Substitutions in a nanobody directed at the phosphocarrier protein HPr

The starting design is a 121-residue nanobody (VHH) modelled against a patch of helices and neighbouring loops on the bacterial phosphocarrier protein HPr. All structures and binding effects described here are computed, and none is measured.

Target sequence: MPEIIDSKHPEAVVTIRNRKGLHARASAQFVKCAERFKANVTVTRDGVSVGGTSIMGLMMLAAGPGVTLHMSAQGAEGPEAIEALVALVEAGFGEDMCEEI

Starting design: QVQLVESGGGLVQPGGSLRLSCAASGFTISKYDITWVRQAPGKGPEWIATIDYDGDLYYADSTKGRFTISRDNAKNTLYLQMTSLKPEDTALYYCARFDEDSETGGPRSYRGPGTQVTVSS

Predicted starting complex, target first:
């Protein structure tokens, strides 16, 4: 009964595709997307984790094109948050993409 | 060695204006994304504005319309023009460079010691 969040933590691995990477605009778009959902999103690069609603944290990951990120979410809308964030990242945050990814 | 040094902070009344400077040395600022960050006592760092290497400008919602980021490439210096200042803008302001280490591919950051802005009546 105490596992209100369900026993699963929705997660995904994505690859940065836009030329500028997880820079200020992209980080802000990520945060705006994550904030739409009742979920706590965590983003991890090479063992360093930051909150998915922290623009500063996301920028400090310094994820350029080709870098992989692990994303997880906990909360009532965790699966929806992950699905939306995967779509956002795979679309290159609506920016110019690197062809070789 | 990469160095960032901020100046221009001080005590100002609400509604006032300040211009902050961030002098960069050891690298060419026009080749990197450079960011203004602020941190109030007991709070986490808050992103304020970024100018990227293409010259595109990005602003946090909390300061949009009141703060302007710019740079002077000849002086290797970043600026933050602040207007309509509020007590909530009181913080240590610093500039930062976030990028990937070319050797390791991992995250790398540089920042200055900051300049204090205090908005109080």
């Amino acid at each position: 009964m105490p596992e209100i969040i369900d026993s699963k933590h929705p997660e995904a691995v994505v690859t940065i595709r836009n030329r500028k990477g997880l820079h200020a605009r992209a980080s802000a778009q990520f945060v705006k997307c994550a904030e739409r959902f009742k979920a706590n999103v965590t983003v991890t690069r090479d063992g360093v984790s930051v909150g998915g609603t922290s623009i500063m944290g996301l920028m400090m990951l310094a994820a350029g094109p080709g870098v992989t990120l692990h994303m997880s979410a906990q909360g009532a809308e965790g699966p929806e948050a992950i699905e939306a964030l995967v779509a956002l990242v795979e679309a290159g945050f609506g920016e110019d993409m690197c062809e070789e990814i | 060695q990469v160095q960032l040094v901020e100046s221009g902070g001080g005590l100002v009344q609400p509604g006032g204006s300040l211009r902050l400077s961030c002098a960069a040395s050891g690298f060419t600022i026009s080749k990197y994304d450079i960011t203004w960050v602020r941190q109030a006592p007991g709070k986490g760092p808050e992103w304020i504005a970024t100018i990227d290497y293409d010259g595109d400008l990005y602003y946090a919602d909390s300061t949009k319309g009141r703060f302007t980021i710019s740079r002077d490439n000849a002086k290797n210096t970043l600026y933050l023009q602040m207007t309509s200042l509020k007590p909530e803008d009181t913080a240590l302001y610093y500039c930062a460079r976030f990028d990937e280490d070319s050797e390791t591919g991992g995250p790398r950051s540089y920042r200055g010691p900051g300049t204090q802005v205090t908005v109080s009546s």

Residues are numbered sequentially along each chain, not by an antibody scheme. The binder's framework residues Val37 and Trp47, together with Phe98 of CDR3, cover a nonpolar surface formed by target Ala24, Ile55, Met56, Met59 and Met60. In CDR2, Asp52, Asp54 and Asp56 pair with the basic loop carrying target Arg19 and Lys20, while Thr50 and Tyr58 rest near target Ala24. CDR3 also reaches target Arg45, Leu61 and Ala62. Each trial is compared with the reference, the best design so far, which is initially the starting design.

1. Q: Binder Glu100 in CDR3 lies against target Arg45 and Ala62 and forms a salt bridge with the arginine. Is the p.Glu100Gln variant predicted to bind less or more avidly than the reference? A: About equally avidly, so the reference stays. Glutamine touches the same residues but has no charge with which to form the salt bridge. This suggests that the ion pair contributes little overall, as is common where water competes for the charges.

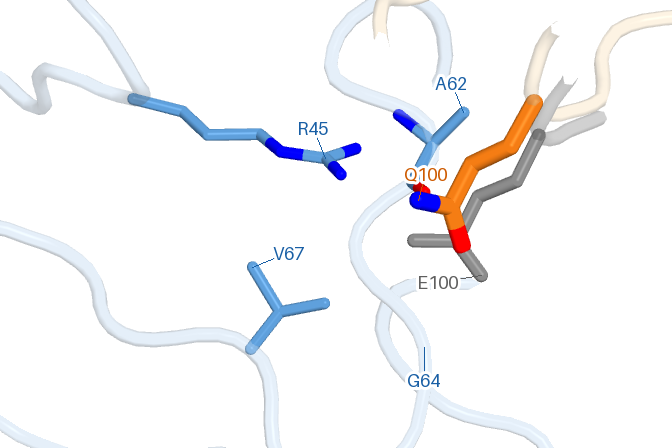
The p.Glu100Gln site, with the old side chain in gray, the new one in orange, and target Arg45, Ala62, Gly64 and Val67 in blue. Each close-up shows one of several predicted models, with close polar atoms joined by dashes; the text counts only contacts that most of the models share.

2. Q: Binder Asp99 in CDR3 only grazes target Ala62. Is predicted binding preserved in the p.Asp99Phe variant? A: No, it is reduced, and the substitution is set aside. Phenylalanine makes no more of Ala62 than aspartate does, and binder Pro107 loses its contact with target Leu61. The bulky ring may disturb the shape of CDR3 while offering the target nothing in return.

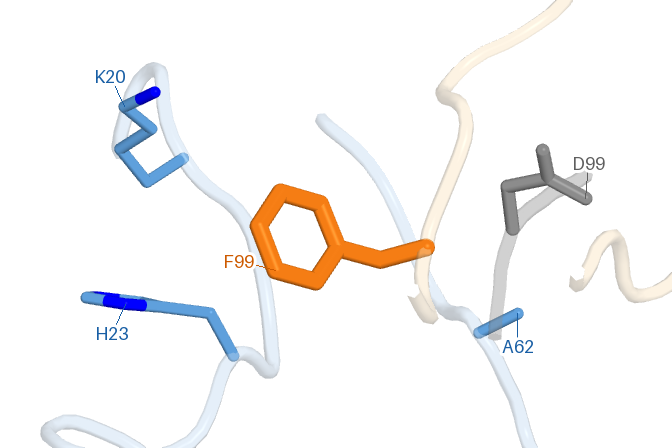
The p.Asp99Phe site with target Lys20, His23 and Ala62.

3. Q: Binder Asp54 in CDR2 forms salt bridges with target Arg19 and Lys20 and also leans on the lysine. Is the p.Asp54Glu variant predicted to bind more strongly? A: No, it appears comparable, and Asp54 stays. Glutamate reproduces the salt bridges and the packing. The long, flexible target side chains can probably adjust to an acid that is one methylene longer.

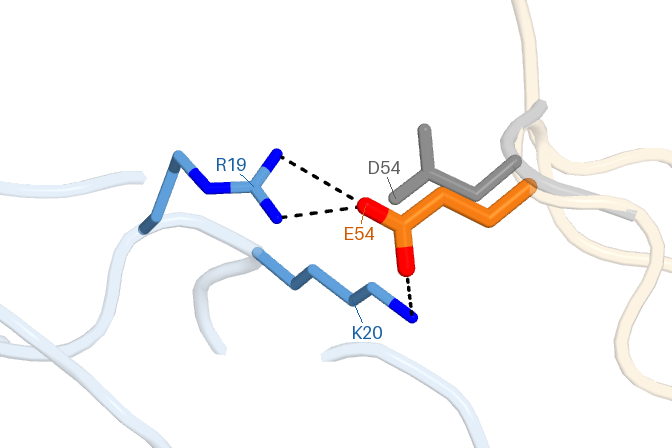
The p.Asp54Glu site with target Arg19 and Lys20.

4. Q: The same binder Asp54, paired with target Arg19 and Lys20, becomes a neutral amide in p.Asp54Gln. What is the net effect on predicted binding? A: A net loss, so the reference is unchanged. Glutamine hydrogen-bonds to Lys20, but the salt bridges are gone. Because glutamate is almost the same size and is tolerated, negative charge seems to be what matters here in this reference.

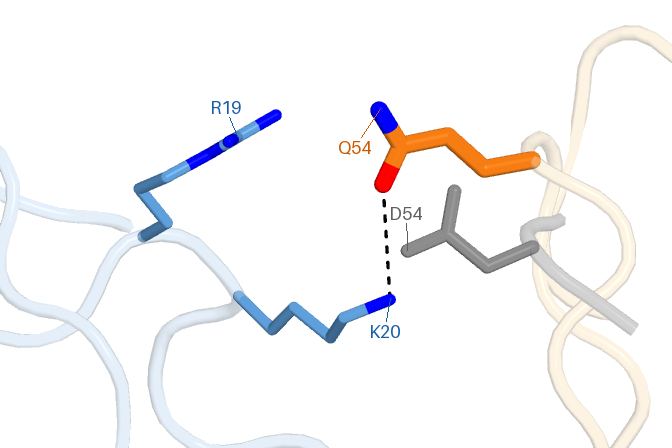
The p.Asp54Gln site with target Arg19 and Lys20.

5. Q: Binder Tyr58 in CDR2 lies across target His23, Ala24 and Arg25. Would leaving p.Tyr58Trp out of a panel mean missing a better binder? A: No, predicted binding declines, and it is dropped. Tryptophan keeps Arg25 and reaches target Ala28, but gives up His23 and Ala24. The larger ring apparently cannot sit where tyrosine does and settles farther along the helix.

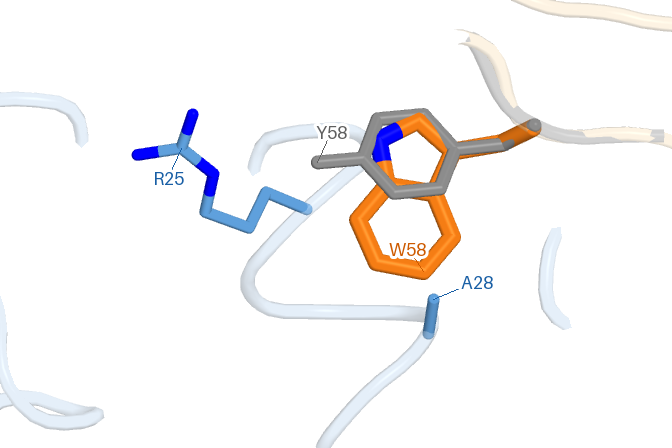
The p.Tyr58Trp site with target Arg25 and Ala28, the old binder being laid onto the new pose.

6. Q: Binder Thr50 in CDR2 rests against target Ala24. Is the p.Thr50Phe variant expected to bind more tightly than the reference? A: No, predicted binding is far weaker, and threonine stays. The variant has no reliable modelled placement on the target, so its contacts cannot be read. A plausible explanation is that the space beside Ala24 is too small for an aromatic ring.

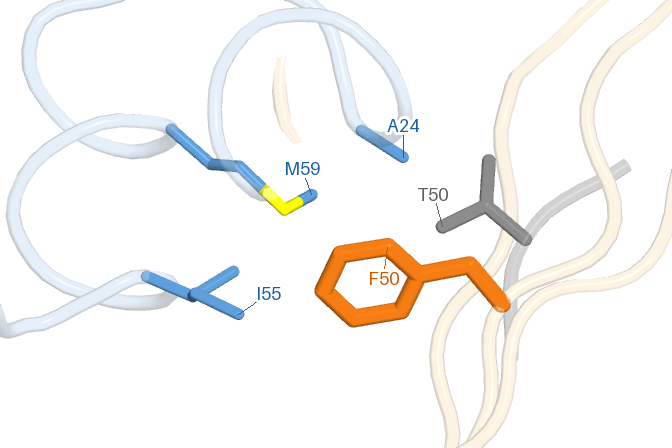
The p.Thr50Phe site with target Ala24, Ile55 and Met59.

7. Q: Binder Asp99, in marginal contact with target Ala62, is replaced in p.Asp99Pro. Is this variant predicted to bind less or more avidly? A: Less avidly, and it is not kept. Proline also just brushes Ala62, but binder Glu100 loses its packing and salt bridge with target Arg45, and binder Trp47 parts from target Met59. Both replacements of Asp99 thus cost contacts elsewhere, which suggests that aspartate helps CDR3 hold a suitable shape.

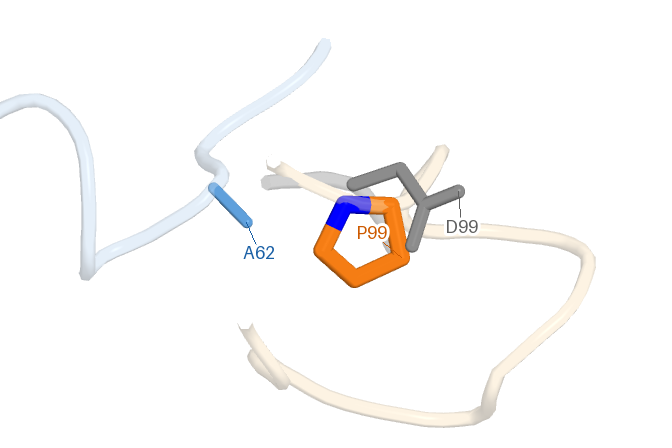
The p.Asp99Pro site with target Ala62.

8. Q: Binder Phe98 in CDR3 sits among target Met56, Met59 and Met60. Is predicted binding preserved in the p.Phe98Ser variant? A: No, it is greatly reduced, and phenylalanine stays. No trustworthy arrangement of the complex emerges. Flexible methionines mould well around aromatic rings, so a small, polar serine probably leaves the hydrophobic centre of the interface unfilled.

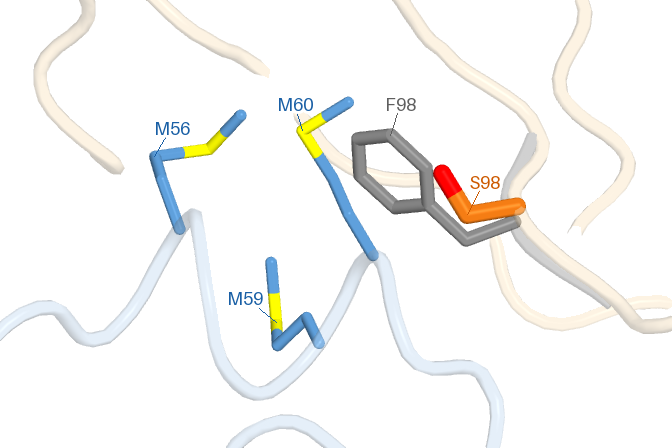
The p.Phe98Ser site with target Met56, Met59 and Met60, the variant being laid onto the earlier design's pose.

9. Q: Binder Pro107 in CDR3 touches target Leu61. Is the p.Pro107Ile variant predicted to bind more strongly? A: No, it appears to bind more weakly and is set aside. Isoleucine keeps Leu61 and adds target Ala62, so the contacts do not explain the loss. Proline's restraint on the loop backbone may be worth more than the extra packing.

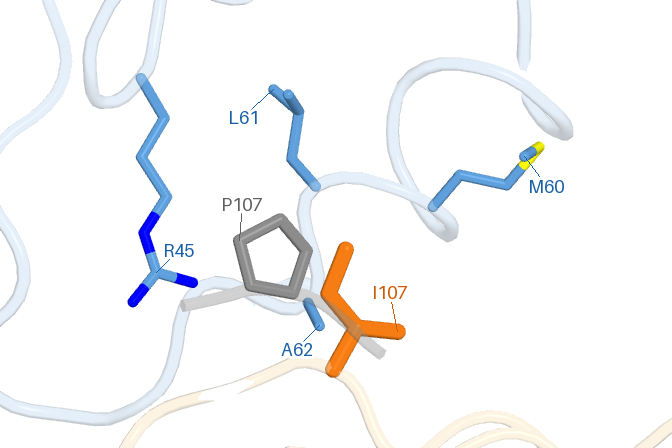
The p.Pro107Ile site with target Arg45, Met60, Leu61 and Ala62.

10. Q: Binder Thr50, next to target Ala24, takes a longer, flexible side chain in p.Thr50Met. What is the net effect on computed binding? A: A large net loss, and the reference stands. As with phenylalanine, the binder cannot be placed with confidence. Flexibility does not seem to make up for bulk, although losing the threonine hydroxyl could also matter in both variants.

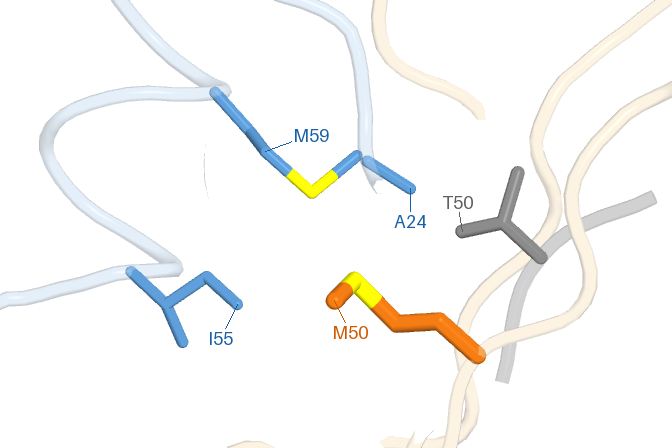
The p.Thr50Met site with target Ala24, Ile55 and Met59.

11. Q: Binder Leu57 in CDR2 has no lasting contact with the target. Would leaving p.Leu57Lys out of a panel mean missing a better binder? A: No, it is predicted to bind about the same, so the reference is unchanged. Lysine does not engage the target either. The side chain probably faces solvent, where a charge is easily accommodated.

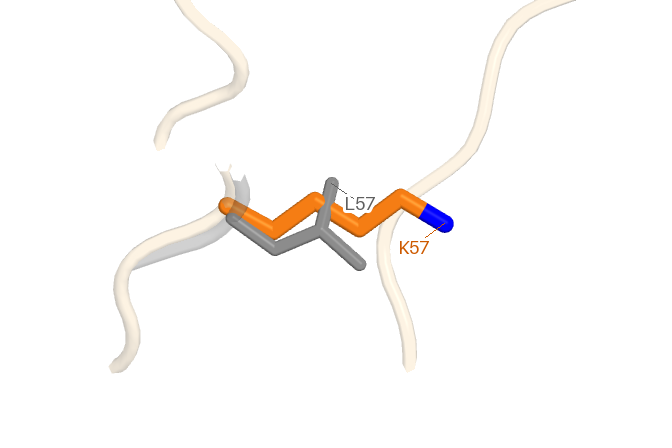
The p.Leu57Lys site, with no target residue near enough to be drawn.

12. Q: Binder Tyr53 in CDR2 hydrogen-bonds to target Arg19. Is the p.Tyr53Gln variant expected to bind more tightly than the reference? A: Yes, predicted binding is tighter, and this variant becomes the reference. Glutamine itself makes no persistent target contact, but binder Thr35 now meets target Met59. Removing the ring may let the binder settle better on the nonpolar patch, though the contacts alone do not establish this.

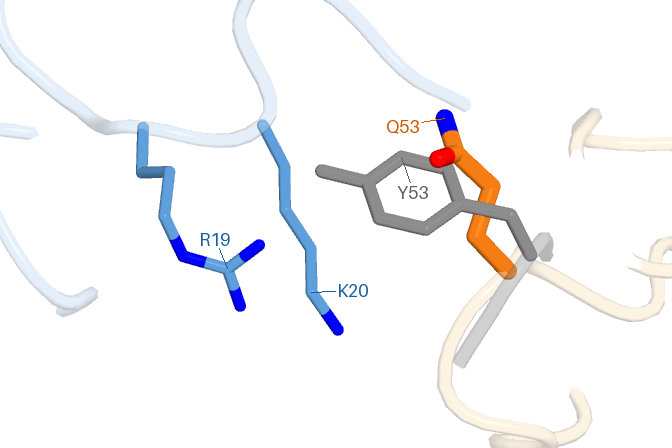
The p.Tyr53Gln site with target Arg19 and Lys20.

13. Q: Binder Ile29 in CDR1 and Leu57 in CDR2 make no regular target contact, while Glu100 pairs with target Arg45 and touches Ala62. With p.Ile29Phe, p.Leu57Lys and p.Glu100Arg together, is the binder predicted to bind less or more avidly? A: More avidly, and all three pass into the new reference. Phe29 and Lys57 remain unengaged, while Arg100 gives up the salt bridge and lies along target Ala62 and Gly64. Binder Asp33 now touches target Ala24 and hydrogen-bonds to its backbone. Binder Thr50 takes over contact with target Met59 from Thr35 and Trp47, and Trp47 also leaves Ala24. The interface seems to have reseated, but no single substitution can be credited, and p.Leu57Lys alone makes little difference in the earlier background.

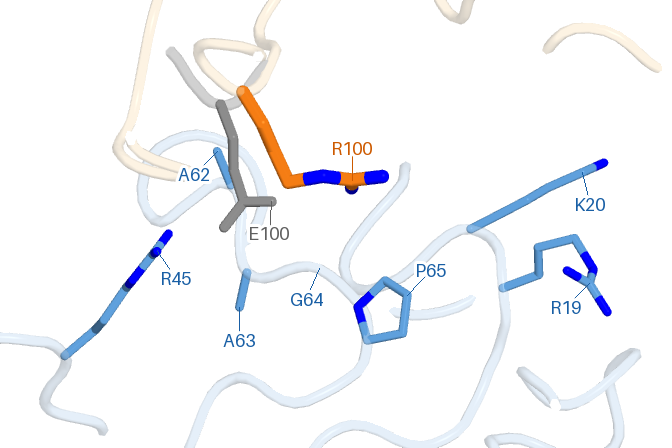
The p.Glu100Arg site with target residues including Lys20, Arg45, Ala62 and Gly64.

14. Q: Binder Asp33 in CDR1 holds target Ala24, Thr50 touches target Met59, and Arg100 lies on target Ala62 and Gly64. Is predicted binding preserved when p.Asp33Ile, p.Thr50Leu and p.Arg100Leu are combined? A: No, it falls sharply, and none is kept. There is no dependable model of the complex from which to apportion the loss. Enlarging position 50 is a suspect given the earlier trials, as is removing the Asp33 hydrogen bond.

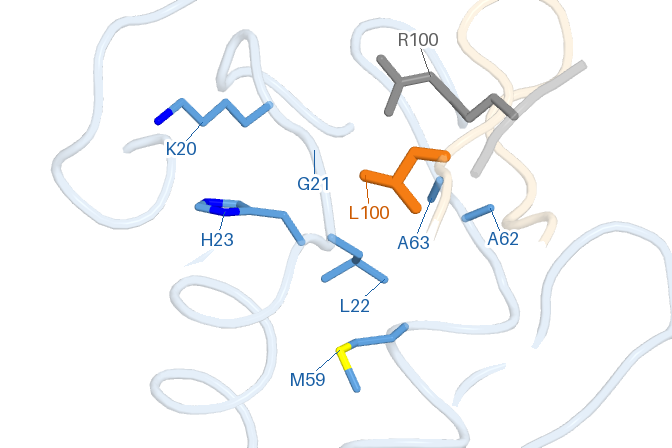
The p.Arg100Leu site with target residues including Lys20, His23, Met59 and Ala62, the variant being laid onto the earlier design's pose.

15. Q: Binder Asp33 rests on target Ala24 and hydrogen-bonds to its backbone. Is a variant with only p.Asp33Leu predicted to bind more strongly? A: No, it appears to bind far more weakly, and aspartate stays. The binder again finds no convincing position. Leucine is similar in shape but cannot accept a hydrogen bond, so it may cover a target backbone amide while leaving it without a partner.

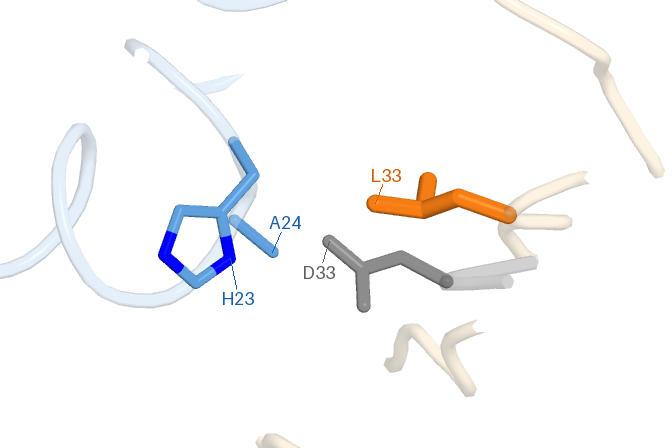
The p.Asp33Leu site with target His23 and Ala24.

16. Q: Binder Gly106 in CDR3 just skims target Arg45. What is the net effect of p.Gly106Glu on predicted binding? A: A net gain, and the variant becomes the reference. Glutamate lies near target Asp46, a meeting of like charges that does not itself explain the improvement. Elsewhere, binder Pro107 gains packing against target Arg45 and Leu61, binder Gln53 hydrogen-bonds to target Lys20, and binder Tyr58 loses a contact with target Ile55. Replacing flexible glycine may steady CDR3 enough to outweigh any repulsion.

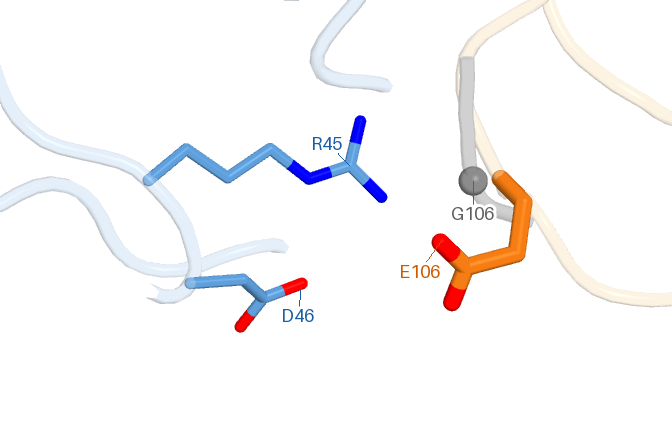
The p.Gly106Glu site with target Arg45 and Asp46.

The best design overall carries p.Ile29Phe, p.Tyr53Gln, p.Leu57Lys, p.Glu100Arg and p.Gly106Glu. It is predicted to bind far better than the starting design, and its interface is modelled with confidence.

Final design: QVQLVESGGGLVQPGGSLRLSCAASGFTFSKYDITWVRQAPGKGPEWIATIDQDGDKYYADSTKGRFTISRDNAKNTLYLQMTSLKPEDTALYYCARFDRDSETGEPRSYRGPGTQVTVSS

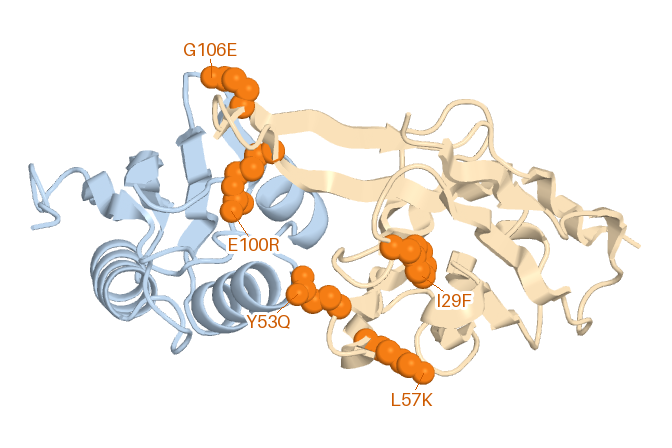
The whole final complex, with the target in pale blue, the binder in pale orange, and the side chains that differ from the start as orange spheres.

The predictions favor a hydrophobic centre over target Ile55, Met56, Met59 and Met60. Binder Phe98 supplies an aromatic ring there, flanked by Val37 and Trp47, which no trial varies. Around target Ala24 and Met59, fit seems to count for more than added hydrophobicity: the favored binder residues are a hydrogen-bond acceptor at Asp33, a small side chain at Thr50, and tyrosine rather than tryptophan at position 58.

At the edges, the predictions favor glutamine over tyrosine at binder position 53, near target Lys20. An acid at position 54 is preferred in the starting design, although its salt bridges are not among the final contacts. In CDR3, Gly105 makes a backbone hydrogen bond to target Arg45, Pro107 covers target Arg45 and Leu61, and glutamate is preferred to glycine between them. Binder Arg100 follows target Ala62 to Gly64 and bonds to the backbone of target Lys20, but its benefit is not tested alone.

The changes to avoid, by these predictions, are shrinking binder Phe98, enlarging Thr50 or Tyr58, making Asp33 nonpolar, and replacing Asp99 or Pro107, both of which may matter mainly through the shape they give CDR3.